Interviewer: A glutamate sits on a strand of our target, a sulfur carrier protein, beside an exposed hydrophobic patch.

The target sequence is: MVKVNGKEADNAIGLSLEDFLISEGYLIDKIVVELNGEIMPKPQYKQTNIKDGDSLEVISFVGGG

The starting antibody Fv is: VH: QVQLVQSGAEVKKPGSSVKVSCKASGGSISDYLISWVRQAPGQGLEWMGWIIPYDGITNYAQKFQGRVIITADESSNTAYMELNSLKSEDTAVYYCAKRRLYDPYSSSSYHSHALDIWGQGTMVTVSS VL: DIVLTQTPLSLPVSLGDQASISCRSSQSLLNSNGNTYLHWYLQKPGQSPKLLIYKVSNRASGVPDRFSGSGSGTDFTLKISRVEAEDLGVYFCSQATSKLGYTFGAGTKLELK

Backbone model:
Amino acid sequence: MVKVNGKEADNAIGLSLEDFLISEGYLIDKIVVELNGEIMPKPQYKQTNIKDGDSLEVISFVGGG
Amino acid sequence: QVQLVQSGAEVKKPGSSVKVSCKASGGSISDYLISWVRQAPGQGLEWMGWIIPYDGITNYAQKFQGRVIITADESSNTAYMELNSLKSEDTAVYYCAKRRLYDPYSSSSYHSHALDIWGQGTMVTVSS
Amino acid sequence: DIVLTQTPLSLPVSLGDQASISCRSSQSLLNSNGNTYLHWYLQKPGQSPKLLIYKVSNRASGVPDRFSGSGSGTDFTLKISRVEAEDLGVYFCSQATSKLGYTFGAGTKLELK
């Protein structure tokens, strides 16, 4: 089972992190992603495939500081 | 081995601003999340905000929203915290501290969410 | 907003005593990934805080095994089996929120009687 922000998202299994995030409508430059408790740098999104058992926290930020 | 070295103590008047620097050595600041935490004399720790330097995304505690500006300069390997409209209540030691980002070339993920390396602190005194 | 409540605020001890410090959260700290992101820091006199325990029970590098952490959900405990002089200072529990912000308890001062 894959969780995204605490909810089941098994449709994400096998997608790259980037493809999943785009398919869900996230603006990549406006988010921070934690995969299994680690902050994923944006250059790693294309190379990271979502696996069964993964937990994602996707946090959106409106504007930079 | 990573170290965070902060700028020196400052004495400020109410209404002015302060900008504290936090220089990383032994590693690139772009590999971290840099938090700023302050401690008033005899008091506990208060989180102010953080920056992820490689893309400039910031997150500020609501108490400091509108008064704090956190920035980073990758070329100097330095993060900055600027606090505006200073009041006597802002007298505190200001710390920078870091948290790791994911590194695909490391198999280690210790200290998740934890602030594992702290700077030495910068005393800021606000007095008339 | 998550509030962390530490008790006691001051803990006078003799060297060699066992010490126990409580941290209670206003909300469960259990993440949907099964981890609990509750950490402990020690601030020795005149020093910056240093990470002591991460994720409830894991000792940071170089931390002696006389320190142990435990708990789940909302209730957490730091124990020191035999207090040494170098252990004196202020202990803070900490957590990160789902918005990646940090919260600290008010601190527990471990001091000599």

How should I read the results?

Designer: Every structure and outcome is computed, so these are predictions of binding rather than measurements. HC and LC mark the antibody's heavy and light chains, each numbered sequentially; unmarked residues are the target's. The glutamate is Glu34, and the patch includes Val32, Ile39 and Phe61.

Interviewer: The first trial is HC Ser109→Arg/HC Ser112→Thr/LC Leu100→Val. The first serine has no stable contact, the second grazes Gly37, and the leucine rests against Val32, Glu34 and Ile59. How does affinity change?

Designer: It is predicted to fall sharply, with no reliable pose. Shorter valine may underfill the leucine's space, though either other substitution could contribute.

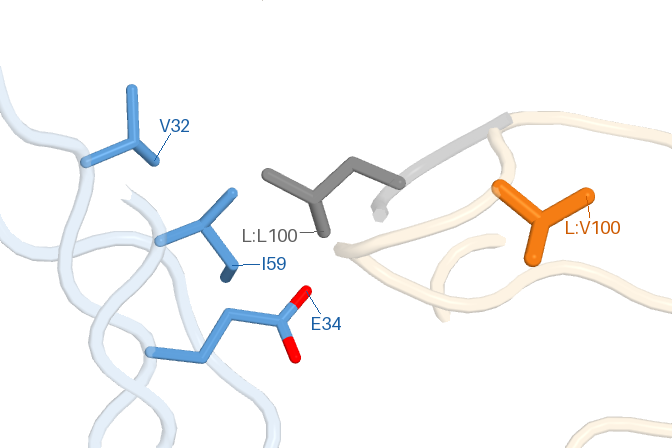
LC Leu100→Val overlaid on the earlier pose near Val32, Glu34 and Ile59, with the old side chain gray, the new orange and target residues blue. Each close-up shows one of several predicted models, with close polar atoms joined by dashes; some don't hold up in repeat predictions, and the text doesn't count them.

Interviewer: Consider HC His111→Tyr/HC His113→Tyr. HC His111 has no steady partner, while HC His113 touches and hydrogen-bonds to Glu34. Does binding rise, fall or hold?

Designer: Predicted binding falls. The pose is too uncertain to show why.

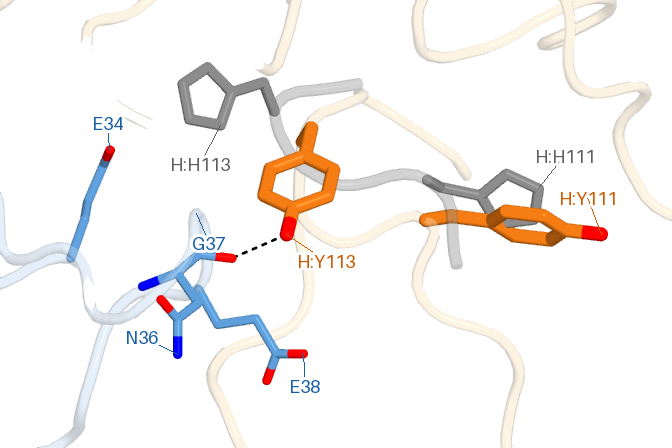
HC His111→Tyr/HC His113→Tyr with Glu34, Gly37 and Glu38.

Interviewer: Should I prioritize HC Thr58→Ala/HC Ser112→Arg/LC Leu100→Phe? The threonine brushes Phe61, the serine brushes Gly37, and the leucine meets Val32, Glu34 and Ile59.

Designer: No, expected binding drops steeply, and no dependable pose emerges. Phenylalanine or arginine might crowd the interface, but their effects can't be separated.

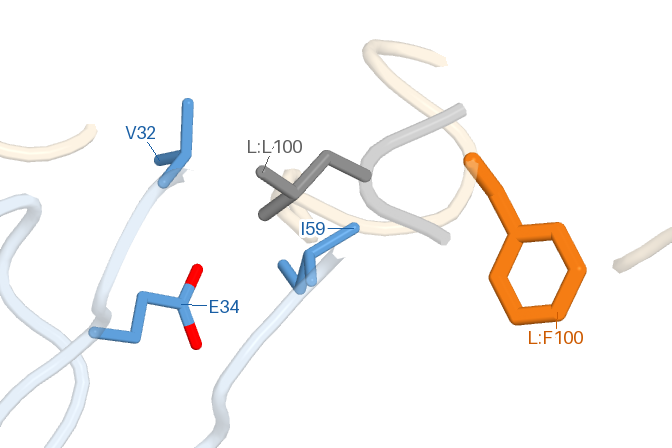
LC Leu100→Phe with Val32, Glu34 and Ile59.

Interviewer: Is HC Ser106→Tyr/HC His113→Tyr worth pursuing? The serine makes no lasting contact, and the histidine is the one bonded to Glu34.

Designer: Yes, it is predicted to bind better and becomes the running best. HC Tyr113 lies against Gly37 and Glu38, HC Ser112 hydrogen-bonds to Glu38, and LC Tyr37 reaches Gly37, although HC Tyr102 leaves Pro41. Glycine exposes backbone that a flat ring can cover, which may help. HC Tyr106 finds no steady partner, but HC Tyr113 also appeared in the second trial, so its companion substitution evidently matters.

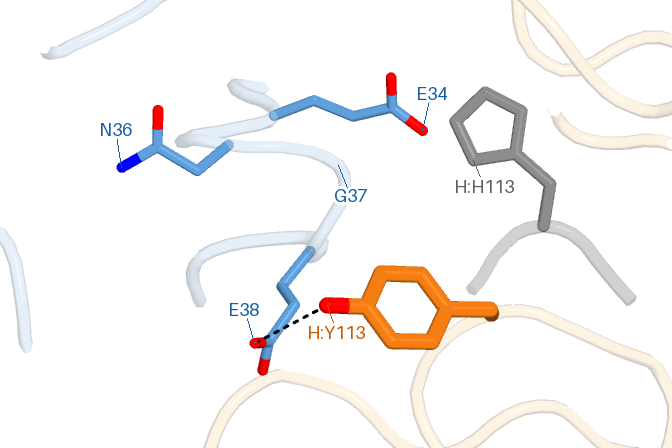
HC His113→Tyr with Glu34, Gly37 and Glu38.

Interviewer: Does HC Ser28→Asn/LC Ala96→Arg/LC Ser98→Ala make it stickier? None of the old residues touches the target consistently.

Designer: Yes, stickier in the prediction, and this is now the running best. LC Arg96 forms a salt bridge with Glu34, LC Ala98 grazes Ile59, and HC Asn28 stays free. LC Ser32 also gains a backbone hydrogen bond to Lys3. Charge pairing at Glu34 is the likeliest explanation, though it isn't isolated.

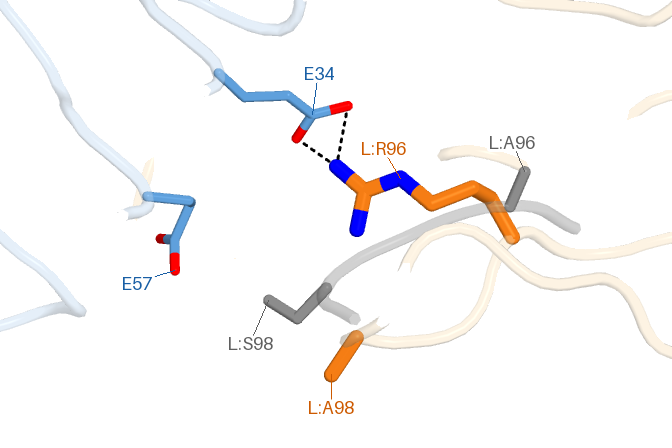
LC Ala96→Arg/LC Ser98→Ala with Glu34 and Glu57.

Interviewer: Does HC Tyr113→Ser/LC Arg96→Asp improve recognition? The tyrosine covers Gly37 and Glu38, and the arginine pairs with Glu34.

Designer: No, modelled recognition is far worse. Neither replacement holds a contact, and HC Ser112 releases Glu38. Serine is probably too small to cover that loop, and aspartate can't complement Glu34's negative charge.

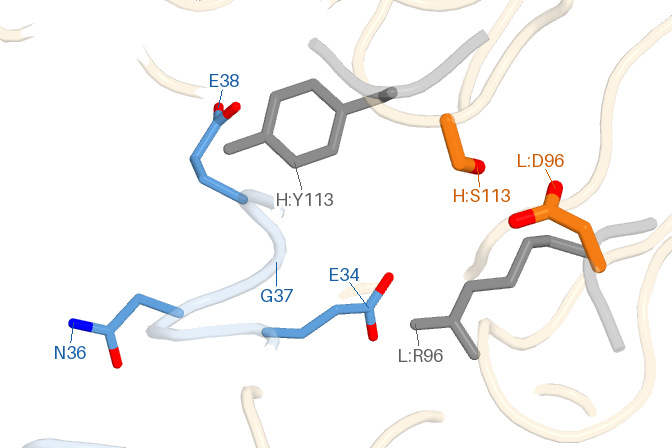
HC Tyr113→Ser/LC Arg96→Asp with Glu34, Gly37 and Glu38.

Interviewer: In HC Leu101→Gly/HC Pro104→Tyr/HC Ser108→Gly, the leucine sits on Ile39 and Pro41, the proline meets Gln44, and the serine hydrogen-bonds to Glu38. What happens to affinity?

Designer: It probably falls a long way, and the binder has no convincing placement. Adding glycines while removing proline could loosen the HC's third binding loop, besides stripping away contacts.

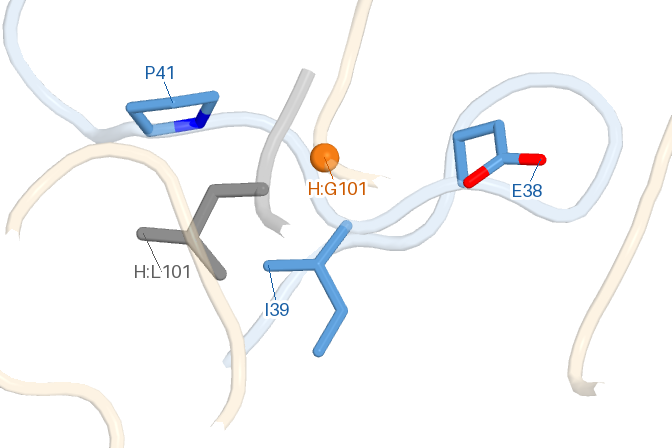
HC Leu101→Gly with Glu38, Ile39 and Pro41.

Interviewer: Take HC Tyr113→Glu/LC Ser32→Ala. The tyrosine lies on Gly37 and Glu38, and the serine has that backbone bond to Lys3. Is binding raised, lowered or preserved?

Designer: Lowered, by prediction. HC Glu113 sits close to Glu34, where like charges presumably repel, and LC Ala32 only skims Lys3.

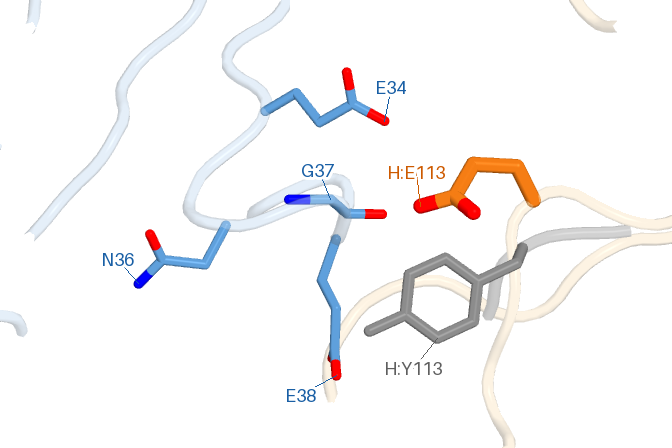
HC Tyr113→Glu with Glu34, Gly37 and Glu38.

Interviewer: Does HC Tyr113→Ser/LC Asn33→Lys deserve priority? The tyrosine covers the same loop, and the asparagine lightly touches Asn36, Gly37 and Ser55.

Designer: No, computed binding declines. LC Lys33 settles against Ser55, but HC Ser113 finds no partner and HC Ser112 again loses Glu38. The ring may help position its neighbor.

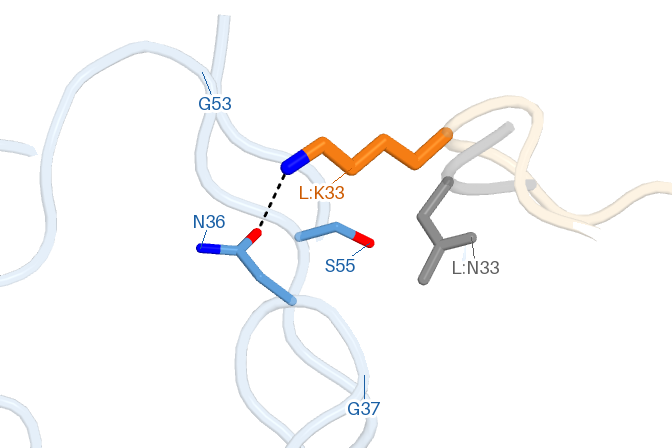
LC Asn33→Lys with Asn36, Gly37 and Ser55.

Interviewer: Is HC Ser112→Thr/LC Asn33→Lys/LC Arg96→Ser worth making? The serine bonds to Glu38, the asparagine skims Asn36, Gly37 and Ser55, and the arginine bridges to Glu34.

Designer: No, it is expected to bind far worse, without a trustworthy pose. Losing the salt bridge is a plausible cause, as is threonine's extra methyl group near Glu38.

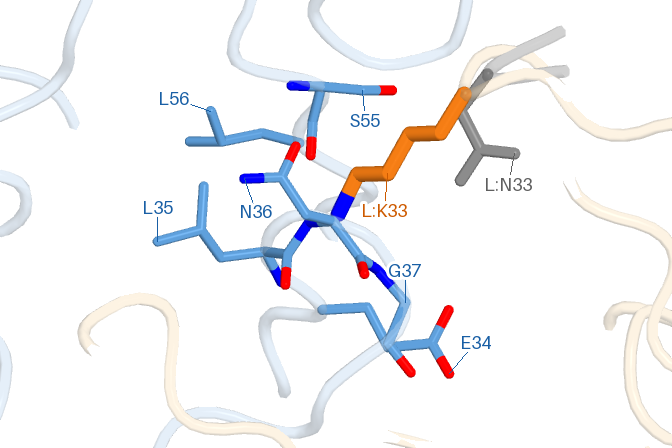
LC Asn33→Lys overlaid on the earlier pose near Asn36, Gly37 and Ser55.

Interviewer: Next is HC Arg99→Asn/HC Leu101→Tyr/LC Ser32→Ile. The arginine pairs with Glu34, bonds to Gly37's backbone and leans on Ile39. The leucine touches Ile39 and Pro41, and the serine bonds to Lys3. Is it stickier?

Designer: No, much less sticky in the model, and the pose moves. HC Tyr101 keeps the leucine's partners and bonds to Lys42's backbone, while LC Ile32 meets Asn36. But HC Asn99 holds nothing, and HC Tyr54 loses Pro41 and its own bond to Lys42. Short, neutral asparagine probably can't replace the arginine as an anchor.

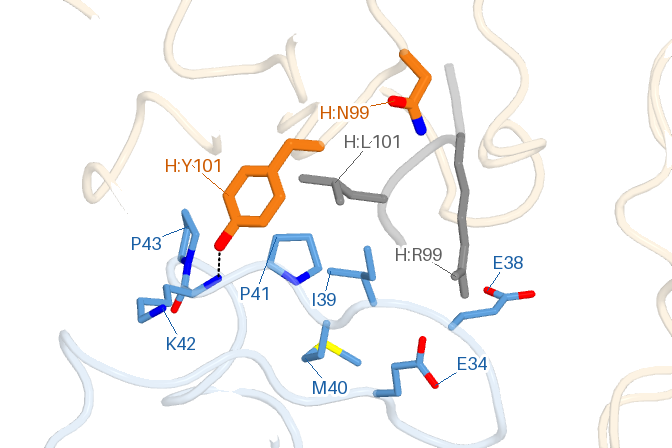
HC Arg99→Asn/HC Leu101→Tyr with Glu34, Ile39, Pro41 and Lys42.

Interviewer: Does LC Leu29→Glu/LC Asn33→Lys confer better recognition? The leucine has no regular contact, and the asparagine brushes Asn36, Gly37 and Ser55.

Designer: Predicted recognition is about the same, so the running best stands. LC Glu29 stays free, LC Lys33 grazes Asn36 and Ser55, and the bond to Lys3 disappears. This edge seems tolerant, suggesting that the earlier declines involving LC Lys33 came mainly from the accompanying substitutions.

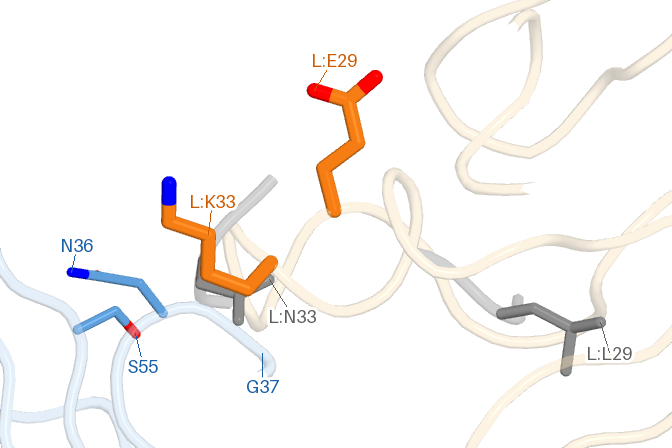
LC Leu29→Glu/LC Asn33→Lys with Asn36, Gly37 and Ser55.

Interviewer: How does HC Asn59→Ile/HC Arg99→Tyr affect affinity? The asparagine rests on Phe61, and the arginine engages Glu34, Gly37 and Ile39.

Designer: It likely drops greatly, with no credible pose to inspect. Tyrosine offers bulk but no positive charge for Glu34, which could explain it, although the isoleucine may share responsibility.

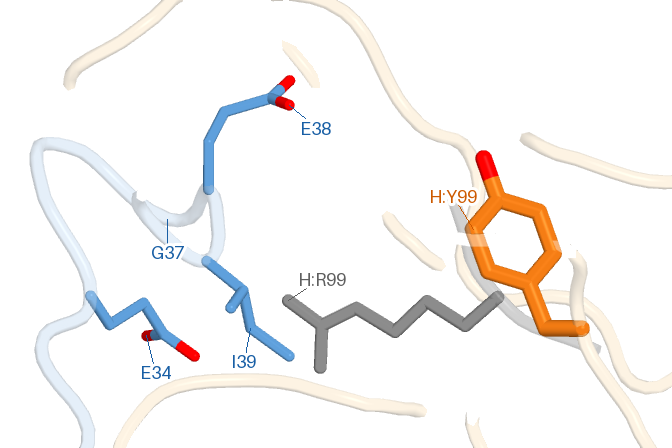
HC Arg99→Tyr with Glu34, Gly37 and Ile39.

Interviewer: Consider HC Ile57→Thr/HC Tyr102→Glu. The isoleucine contacts Val32 and Phe61. The tyrosine lies against Glu38 and Met40 and shares a backbone hydrogen bond with Ile39. Which way does binding go, if either?

Designer: Far down, in the prediction. HC Thr57 hydrogen-bonds to Lys42 instead, and HC Glu102 only grazes Glu38. HC Trp50 trades Phe61 for Ile39, and HC Ile52 leaves Val32. I infer that these polar replacements weaken hydrophobic packing, with glutamate also ill suited to acidic Glu38.

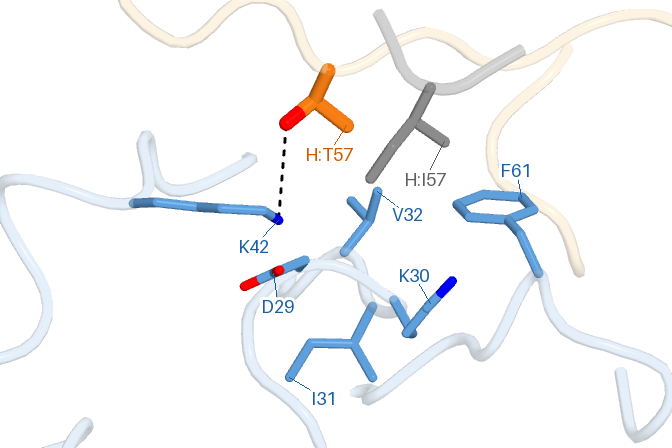
HC Ile57→Thr with Val32, Lys42 and Phe61.

Interviewer: Should I prioritize HC Ile57→Met/HC Arg99→Glu/HC Leu101→Met? The isoleucine covers Val32 and Phe61, the arginine holds Glu34, Gly37 and Ile39, and the leucine covers Ile39 and Pro41.

Designer: No, expected binding falls heavily, and the placement is unresolved. The methionines remain hydrophobic, so the charge reversal facing Glu34 is my main suspect.

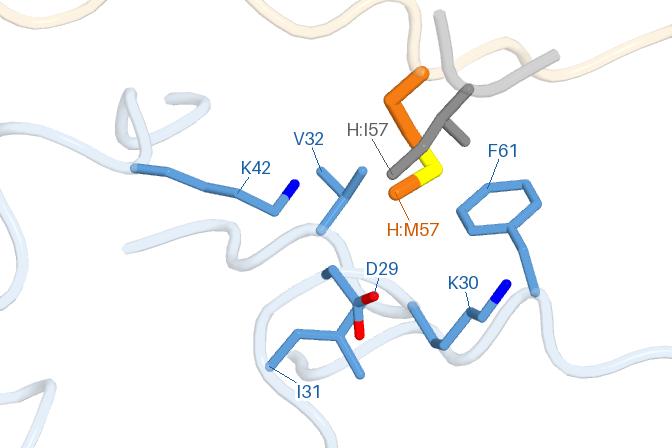
HC Ile57→Met with Val32, Lys42 and Phe61.

Interviewer: Which design comes out best overall?

Designer: The fifth trial's, carrying HC Ser28→Asn/HC Ser106→Tyr/HC His113→Tyr/LC Ala96→Arg/LC Ser98→Ala. It is predicted to bind far better than the start, with moderate confidence in the interface.

Its sequence is: VH: QVQLVQSGAEVKKPGSSVKVSCKASGGNISDYLISWVRQAPGQGLEWMGWIIPYDGITNYAQKFQGRVIITADESSNTAYMELNSLKSEDTAVYYCAKRRLYDPYYSSSYHSYALDIWGQGTMVTVSS VL: DIVLTQTPLSLPVSLGDQASISCRSSQSLLNSNGNTYLHWYLQKPGQSPKLLIYKVSNRASGVPDRFSGSGSGTDFTLKISRVEAEDLGVYFCSQRTAKLGYTFGAGTKLELK

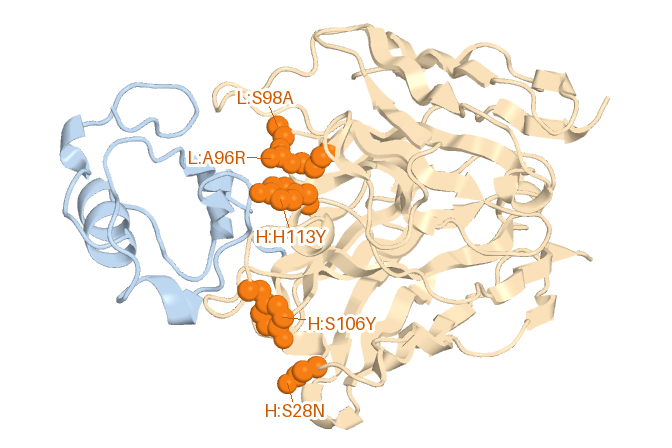
The final complex, with the target pale blue, the binder pale orange and side chains differing from the start as orange spheres.

Interviewer: What does this target want from a binder?

Designer: The predictions favor positive charge at Glu34, supplied by HC Arg99 and LC Arg96. Along Gly37 to Met40, they favor aromatic rings at HC 102 and 113, with small hydrogen-bonding serines at HC 108 and 112 facing Glu38.

The hydrophobic patch suits nonpolar side chains: HC Trp50, HC Ile52 and HC Ile57 over Val32 and Phe61, and leucines at HC 101 and LC 100 around Ile39. HC Asp55 and HC Tyr54 hold Lys42.

Because the substitutions came in groups, these preferences are inferences. They argue against acidic residues near Glu34 or Glu38, removing either arginine, shrinking HC Tyr113, resizing LC Leu100, or trading hydrophobic contacts for polar ones.